# Shaping an antibody Fv against a Deinococcus response regulator

The surface covered by this antibody Fv is made of helices and adjoining loops on a response regulator from Deinococcus sonorensis. It mixes hydrophobic side chains with serines, histidines and charges of both signs. The target sequence may represent only one domain of the protein.

Target: MLSAPDLLLVEDNNATGTLILSALSYVTPAPRCQIVPSGEAALSVLSAAEGPAQWPRLIVLDLILPGMSGFSLLRHLSDHPQLCRIPVVVLSVSHAEDDILASYKGYASSYLVKPHTFDDWVHMFQALLDFWLRTATLVPRRL

Starting Fv: VH: QVQLQESGPGLVAPSQSLSITCTVSGFSLSDNDVNWVRQPPGKGLEWLGMIDPFGITTYNSALKSRLSISKDNSKSQVFLKMNSLHTDDTARYYCARTSQSAMAYWGQGTTVTVSS VL: DIVLTQSPASLSASVGETVTITCRASGNIGFLVAWYQQKQGKSPQLLVYYMTYLRDGVPSRFSGSGSGTQYSLKINSLQPDDFGSYYCQHDFDDIFTFGGGTKLEIK

Every structure described here, and every gain, loss or tie, is a computational estimate rather than a measurement. Residues are numbered sequentially along each chain, not by an antibody numbering scheme. Binder residues carry the label VH or VL, and unlabelled residues belong to the target. Each mutant is built on the template, meaning the best design so far, and is compared with it.

## 1. VL G30F

Replacing this CDR-L1 glycine with phenylalanine is expected to give a much stronger binder. VL Gly30 has no side chain and makes no lasting contact, whereas the new ring lies against the target's Glu40, Leu43 and Ser44. Covering this helical surface probably accounts for the gain. Elsewhere, VH Phe54 picks up Ala102, while VL Asn28 loses its hydrogen bond to Ser44 and VL Leu32 leaves Leu43. The mutant becomes the template.

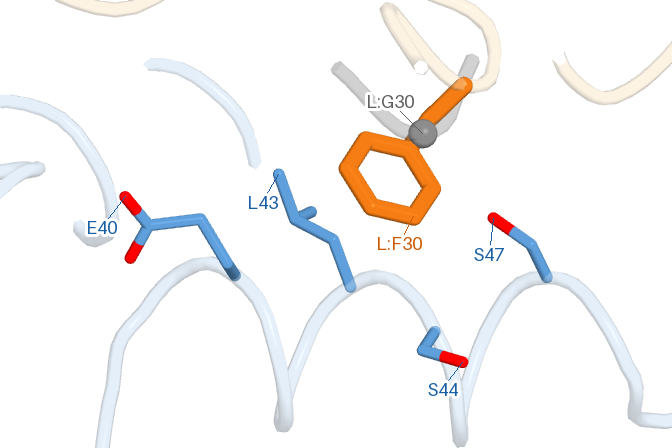
VL G30F beside target Glu40, Leu43, Ser44 and Ser47, with the old side chain in gray, the new one in orange and target residues in blue. The close-ups each come from a single predicted structure, whose polar contacts are dashed; a bond that most other predictions lack is treated as absent in the text.

## 2. VL F92L

With leucine at this CDR-L3 position, predicted binding is about the same. VL Phe92 touches both Glu40 and Met68, and the smaller leucine keeps only Met68. The backbone of VL Asp91 gains a hydrogen bond to His76, which may offset the loss. The template retains phenylalanine.

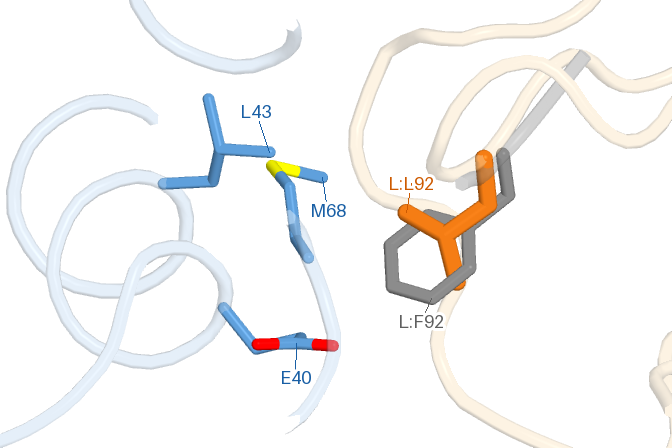
VL F92L with target Glu40, Leu43 and Met68.

## 3. VH F54D with VL F30Y/F31L

This triple mutant is expected to be a far weaker binder. In the template, VH Phe54 rests on Ala102 and Lys105, VL Phe30 covers Glu40, Leu43 and Ser44, and VL Phe31 lies against Leu43, His80 and Leu83. The mutant cannot be placed reliably on the target, so its contacts are unknown. Removing aromatic rings from both ends of the interface is a plausible cause, but no single substitution can be blamed. None is kept.

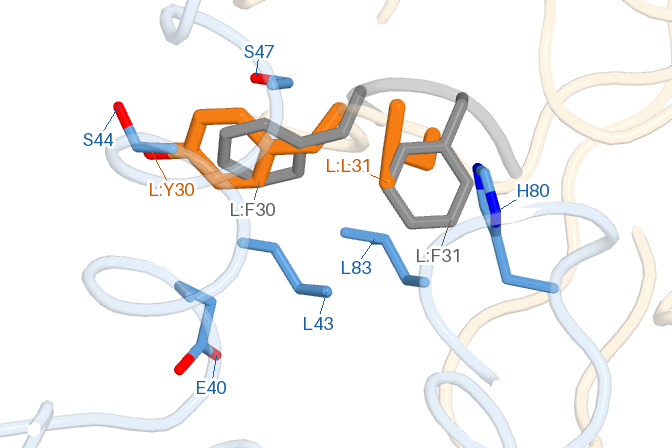
VL F30Y/F31L with target Glu40, Leu43, Ser44, Ser47, His80 and Leu83.

## 4. VH F54W with VL Y50R/D91A

Predicted binding falls sharply with these three substitutions, and no dependable model of the complex emerges. In the template, VL Tyr50 of CDR-L2 hydrogen-bonds to the His76 backbone and lies across Asp79, His80 and Pro81, a flat contact that a flexible, charged arginine may struggle to reproduce. Alanine removes the charge of VL Asp91 near Arg75 and His76, and tryptophan enlarges the ring facing Ala102 and Lys105. Any of these could contribute, and the template is unchanged.

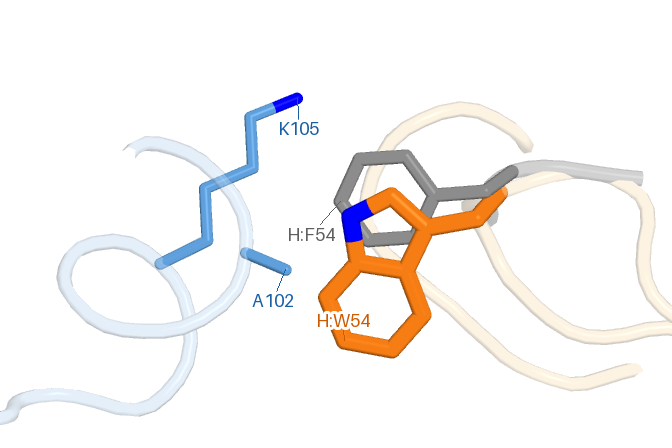
VH F54W near target Ala102 and Lys105, with the mutant laid onto the earlier design's pose.

## 5. VH T98R/Q100Y

This pair of CDR-H3 substitutions is expected to make a stronger binder. VH Thr98 has no persistent contact, but arginine reaches the target's Arg75 and packs against it. Although like charges repel, arginines can stack their flat guanidinium groups, which may make the pairing acceptable. VH Tyr100 only grazes Asp79, giving up the hydrogen bond that glutamine makes to that residue's backbone. This mutant alone cannot apportion the credit, and both substitutions enter the template.

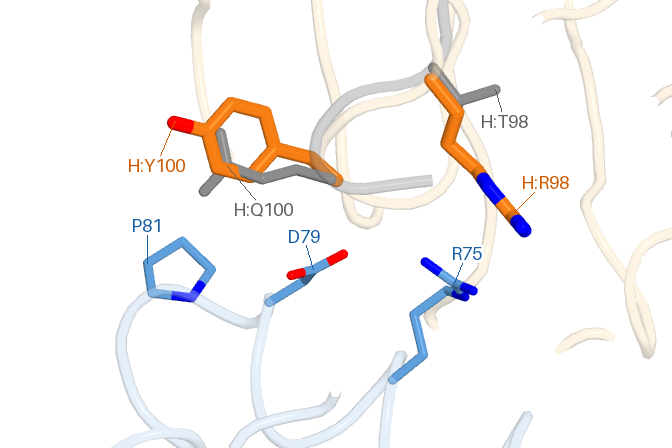
VH T98R/Q100Y with target Arg75, Asp79 and Pro81.

## 6. VH P53F/F54D

A weaker binder is expected from this change to CDR-H2. VH Phe53 reaches Lys105, where proline has no stable contact. VH Asp54 forms a salt bridge with the same lysine but gives up the packing of phenylalanine on Leu101, Ala102 and Lys105. Meanwhile VH Asp31 loses its own salt bridge to Lys105, and VH Asp33 gains one to Arg75. The rearranged ion pairs apparently fail to repay the lost hydrophobic contact, although neither substitution is tested alone. Both are discarded.

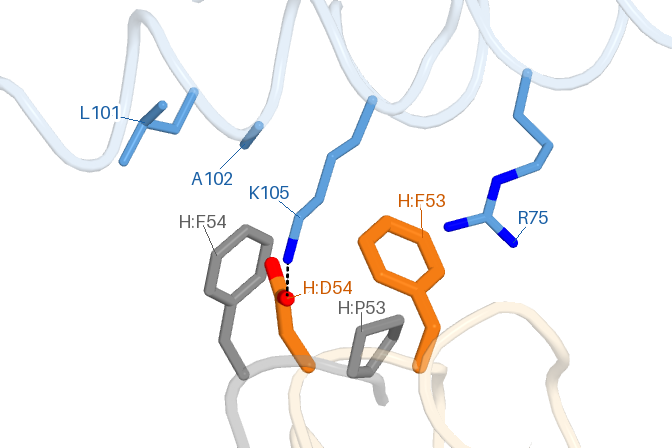
VH P53F/F54D with target Arg75, Leu101, Ala102 and Lys105.

## 7. VL F92K

Lysine here leaves predicted affinity essentially unchanged. The contacts of VL Phe92 with Glu40 and Met68 disappear, and the lysine finds no steady partner, even though Glu40 offers an opposite charge. The ring's packing therefore seems to contribute little. The template stays as it is.

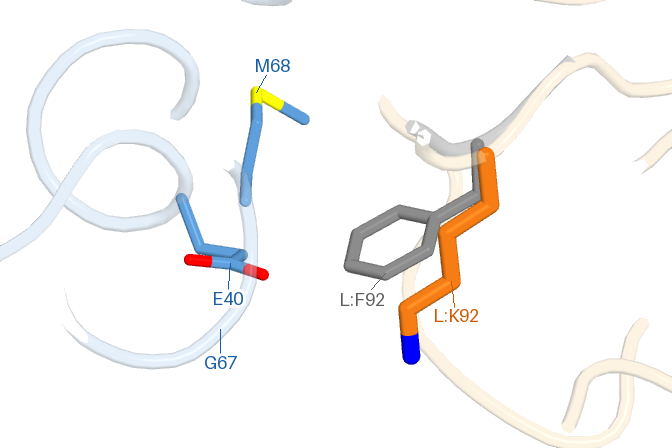
VL F92K with target Glu40, Gly67 and Met68.

## 8. VL F30Y

The tyrosine mutant is expected to bind about as well as the template. Its ring covers Glu40, Leu43 and Ser44 just as phenylalanine does, and the added hydroxyl makes no new hydrogen bond. This tolerance suggests that the large loss in mutant 3 arises from its other substitutions or from the combination. VL Phe30 stays.

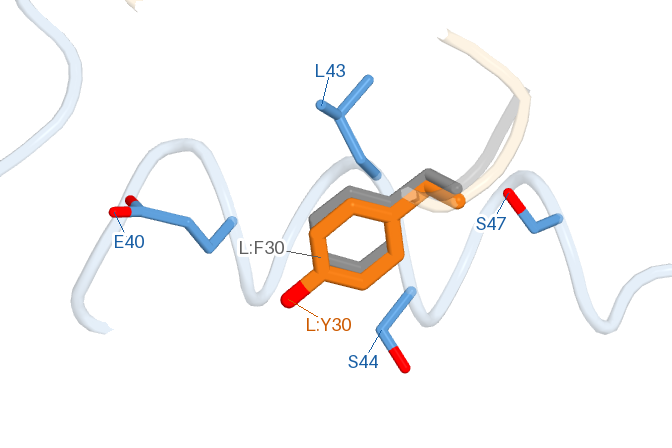
VL F30Y with target Glu40, Leu43, Ser44 and Ser47.

## 9. VL D94G

Removing this CDR-L3 side chain is neutral for predicted binding. VL Asp94 only brushes Ser72 and Arg75, and glycine still skims Ser72, so there is little to lose. VL Asp91 gains packing on His76, while VH Arg98 loses its packing on Arg75. The substitution is not adopted.

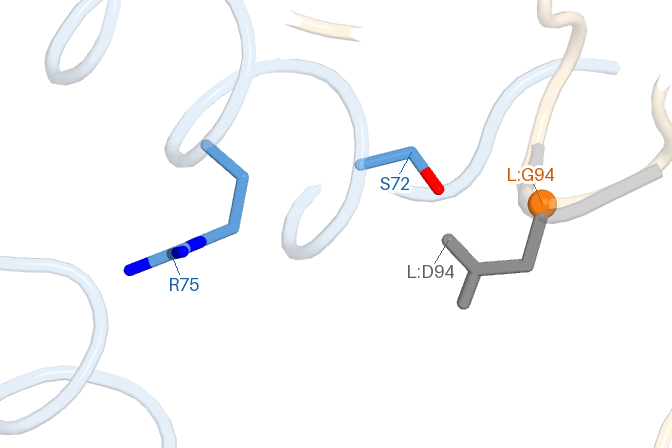
VL D94G with target Ser72 and Arg75.

## 10. VL F30T/D94Y

Together these substitutions are expected to yield a much weaker binder. The model no longer settles on a trustworthy orientation. Short, branched threonine may fail to cover Glu40, Leu43 and Ser44 as VL Phe30 does, and tyrosine may crowd the space by Ser72 and Arg75, which VL Asp94 hardly touches. The two possibilities cannot be separated, and neither change is kept.

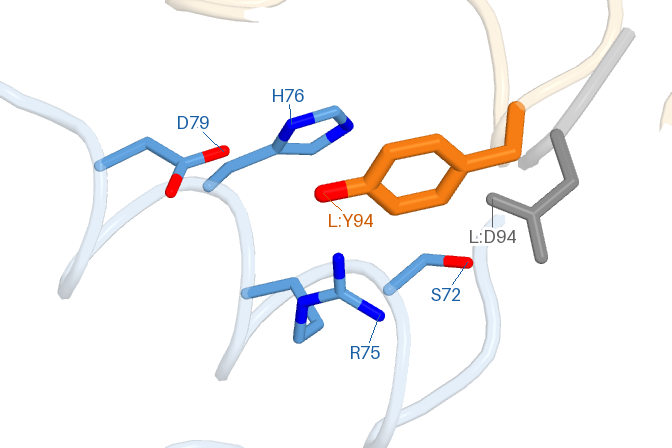
VL D94Y with target Ser72, Arg75, His76 and Asp79.

## 11. VL L32R

This single CDR-L1 substitution causes a large drop in predicted binding. VL Leu32 sits against His76 in the middle of the site, and the arginine mutant has no reliable bound structure. A longer, positively charged side chain probably cannot be accommodated there, particularly with Arg75 nearby. Leucine remains in the template.

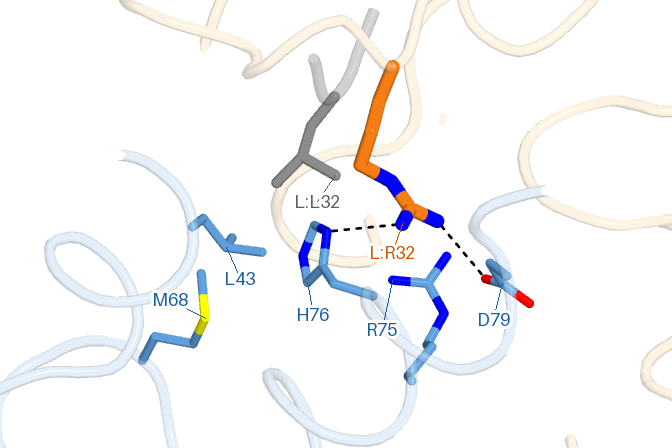
VL L32R with target Leu43, Met68, Arg75, His76 and Asp79.

## 12. VL D93T

No appreciable change in binding is expected from threonine at this position. VL Asp93 packs on Met68 and hydrogen-bonds to Ser69, including its backbone, and to Ser72, while threonine keeps none of these contacts. The contacts alone do not explain the tie, though polar groups at an exposed edge may be served almost equally well by water. The aspartate is retained.

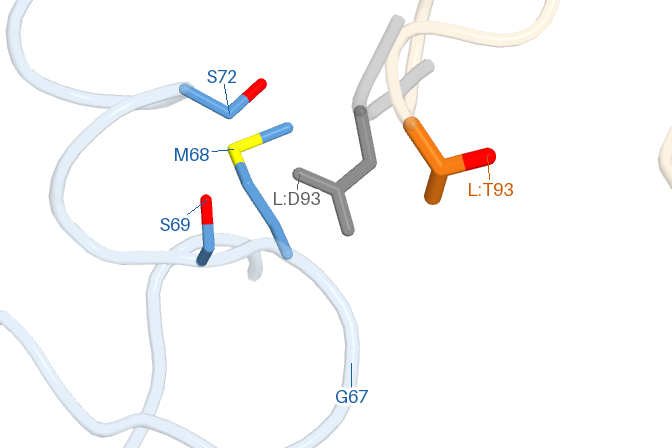
VL D93T with target Gly67, Met68, Ser69 and Ser72.

## 13. VL F30E

The glutamate mutant is predicted to be roughly the template's equal. It loses the ring's contact with Glu40, but still packs on Leu43 and Ser44, and it hydrogen-bonds to Ser44 and Ser47. Other contacts appear between VL Phe31 and Ser47, VL Leu32 and Leu43, and VL Asp91 and His76. Since phenylalanine, tyrosine and glutamate all serve, reaching the helix seems to matter more than being aromatic. The template keeps VL Phe30.

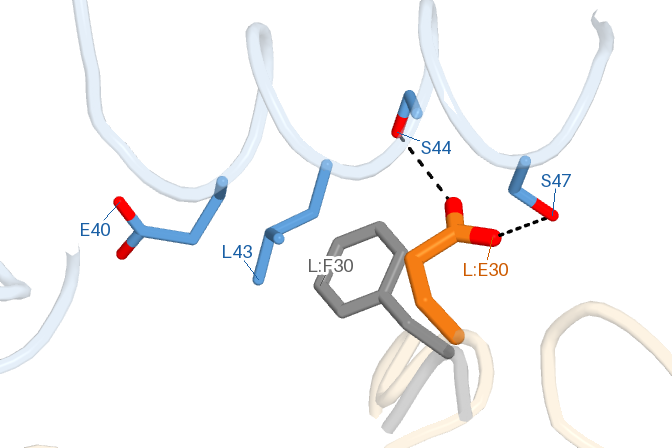
VL F30E with target Glu40, Leu43, Ser44 and Ser47.

## 14. VH R98I

Isoleucine is expected to give a weaker binder. Like the original threonine, it makes no sustained contact with the target, whereas VH Arg98 lies against Arg75. This single substitution shows that the arginine is favored despite the neighboring positive charge. Its length may be the reason, although mutant 9 loses the same packing without penalty, so that contact is an incomplete explanation. Arginine stays.

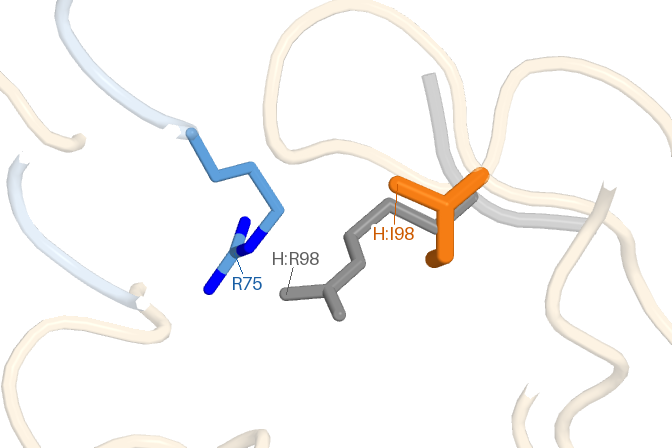
VH R98I with target Arg75.

## 15. VL F92L

On the present template, leucine is expected to make a stronger binder. As in mutant 2, it keeps Met68, releases Glu40 and is accompanied by a hydrogen bond from the VL Asp91 backbone to His76. This time the backbone of VL Leu92 also bonds to His76. Leucine may help the loop settle against the histidine in a way that neither phenylalanine nor lysine does. The template has acquired VH T98R/Q100Y since the earlier tie, so the benefit may depend on that context. VL F92L is carried forward.

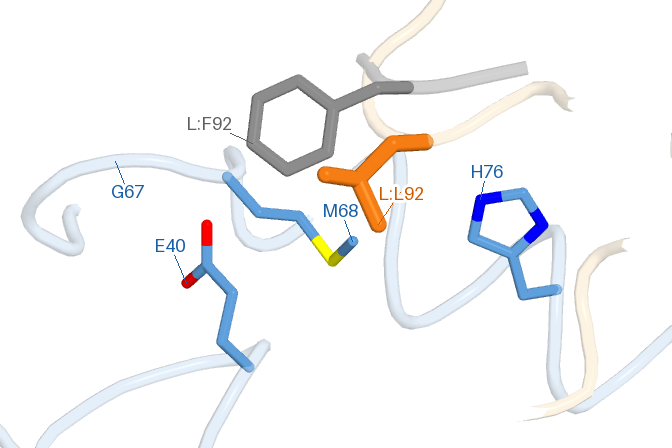
VL F92L with target Glu40, Gly67, Met68 and His76.

## 16. VH D52R/P53F/A102G

Predicted binding strengthens with this triple substitution. None of the three original residues makes steady contact with the target. VH Phe53 now rests on Ala102 and Lys105, VH Arg52 lightly touches Phe71, Ser72 and Arg75, and VH Gly102 remains out of contact. VH Phe54 exchanges Leu101 for Phe71, and the VH Tyr100 backbone hydrogen-bonds to Arg75 and Asp79. VH Ser101 loses its hydrogen bond to His76, and VL Tyr50 loses its bond to that residue's backbone.

In contrast to mutant 6, the new ring joins VH Phe54 instead of succeeding it. The broader hydrophobic contact may explain the gain, but no substitution is isolated. All three pass into the template.

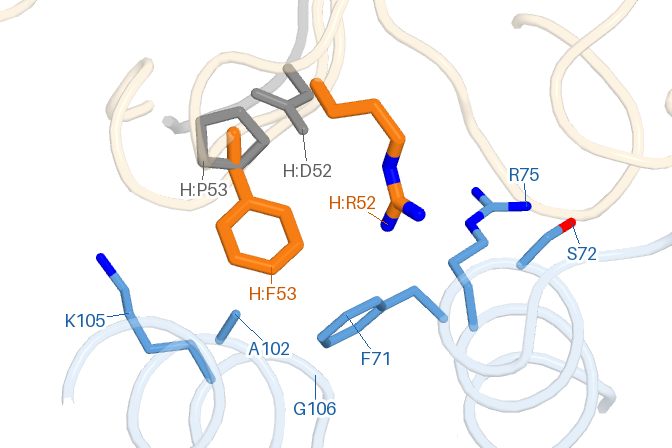
VH D52R/P53F with target Phe71, Ser72, Arg75, Ala102, Lys105 and Gly106.

## 17. VL D91H

With histidine at this CDR-L3 position, the Fv is expected to be a far weaker binder. In the template, VL Asp91 forms a salt bridge with Arg75, packs on His76 and hydrogen-bonds to it through the backbone. Histidine preserves only the packing. The VH Tyr100 backbone also loses its bonds to Arg75 and Asp79, and VL Tyr50 loses a hydrogen bond to His76. A new salt bridge from VH Asp33 to Arg75 does not compensate. The small, negative side chain appears to organize the surrounding polar network, and it is retained.

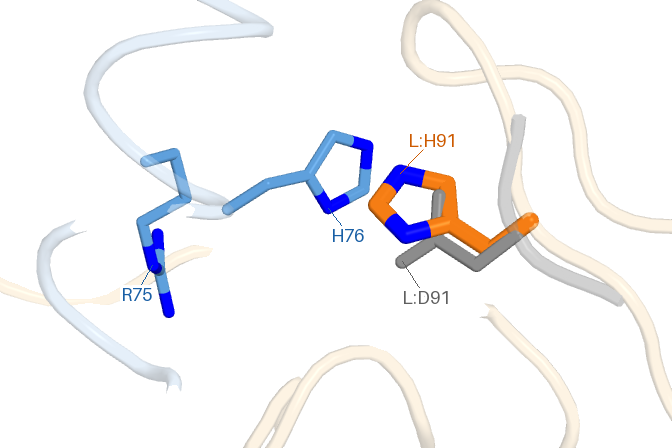
VL D91H with target Arg75 and His76.

## The resulting design

The best design is mutant 16, which carries VH D52R/P53F/T98R/Q100Y/A102G and VL G30F/F92L. It is expected to be a much stronger binder than the starting Fv, and its interface is modelled with confidence.

Final Fv: VH: QVQLQESGPGLVAPSQSLSITCTVSGFSLSDNDVNWVRQPPGKGLEWLGMIRFFGITTYNSALKSRLSISKDNSKSQVFLKMNSLHTDDTARYYCARRSYSGMAYWGQGTTVTVSS VL: DIVLTQSPASLSASVGETVTITCRASGNIFFLVAWYQQKQGKSPQLLVYYMTYLRDGVPSRFSGSGSGTQYSLKINSLQPDDFGSYYCQHDLDDIFTFGGGTKLEIK

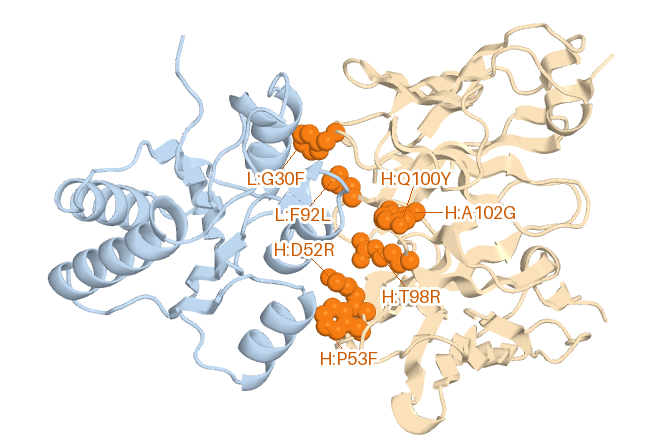
The whole final complex, with the target in pale blue, the binder in pale orange and side chains that differ from the start as orange spheres.

## What the target wants from a binder

At the center of the site, around Arg75 and His76, the predictions favor aspartate at VL 91, leucine at VL 32 and arginine at VH 98. Leucine at VL 92 is preferred once CDR-H3 carries VH Arg98 and VH Tyr100.

On either side, they favor covering the target's exposed surface. VL 30 needs a side chain that reaches Leu43 and Ser44, and phenylalanine, tyrosine and glutamate serve about equally. VL Phe31 covers Leu43, His80 and Leu83, while VL Tyr50 and VL Tyr53 lie over His80 and Pro81. At the other end, VH Phe53 and VH Phe54 together cover Phe71, Ala102 and Lys105, with VH Asp31 pairing with the lysine. These aromatic roles are inferred from contacts and combined substitutions only. VL 93 and VL 94 are more forgiving, accepting threonine and glycine respectively.

The predictions argue against glycine at VL 30, arginine at VL 32, histidine at VL 91 and isoleucine at VH 98. With less certainty, they also discourage trading an interface ring for a charge at VH 54 or VL 50, or combining a short side chain at VL 30 with a bulky one at VL 94.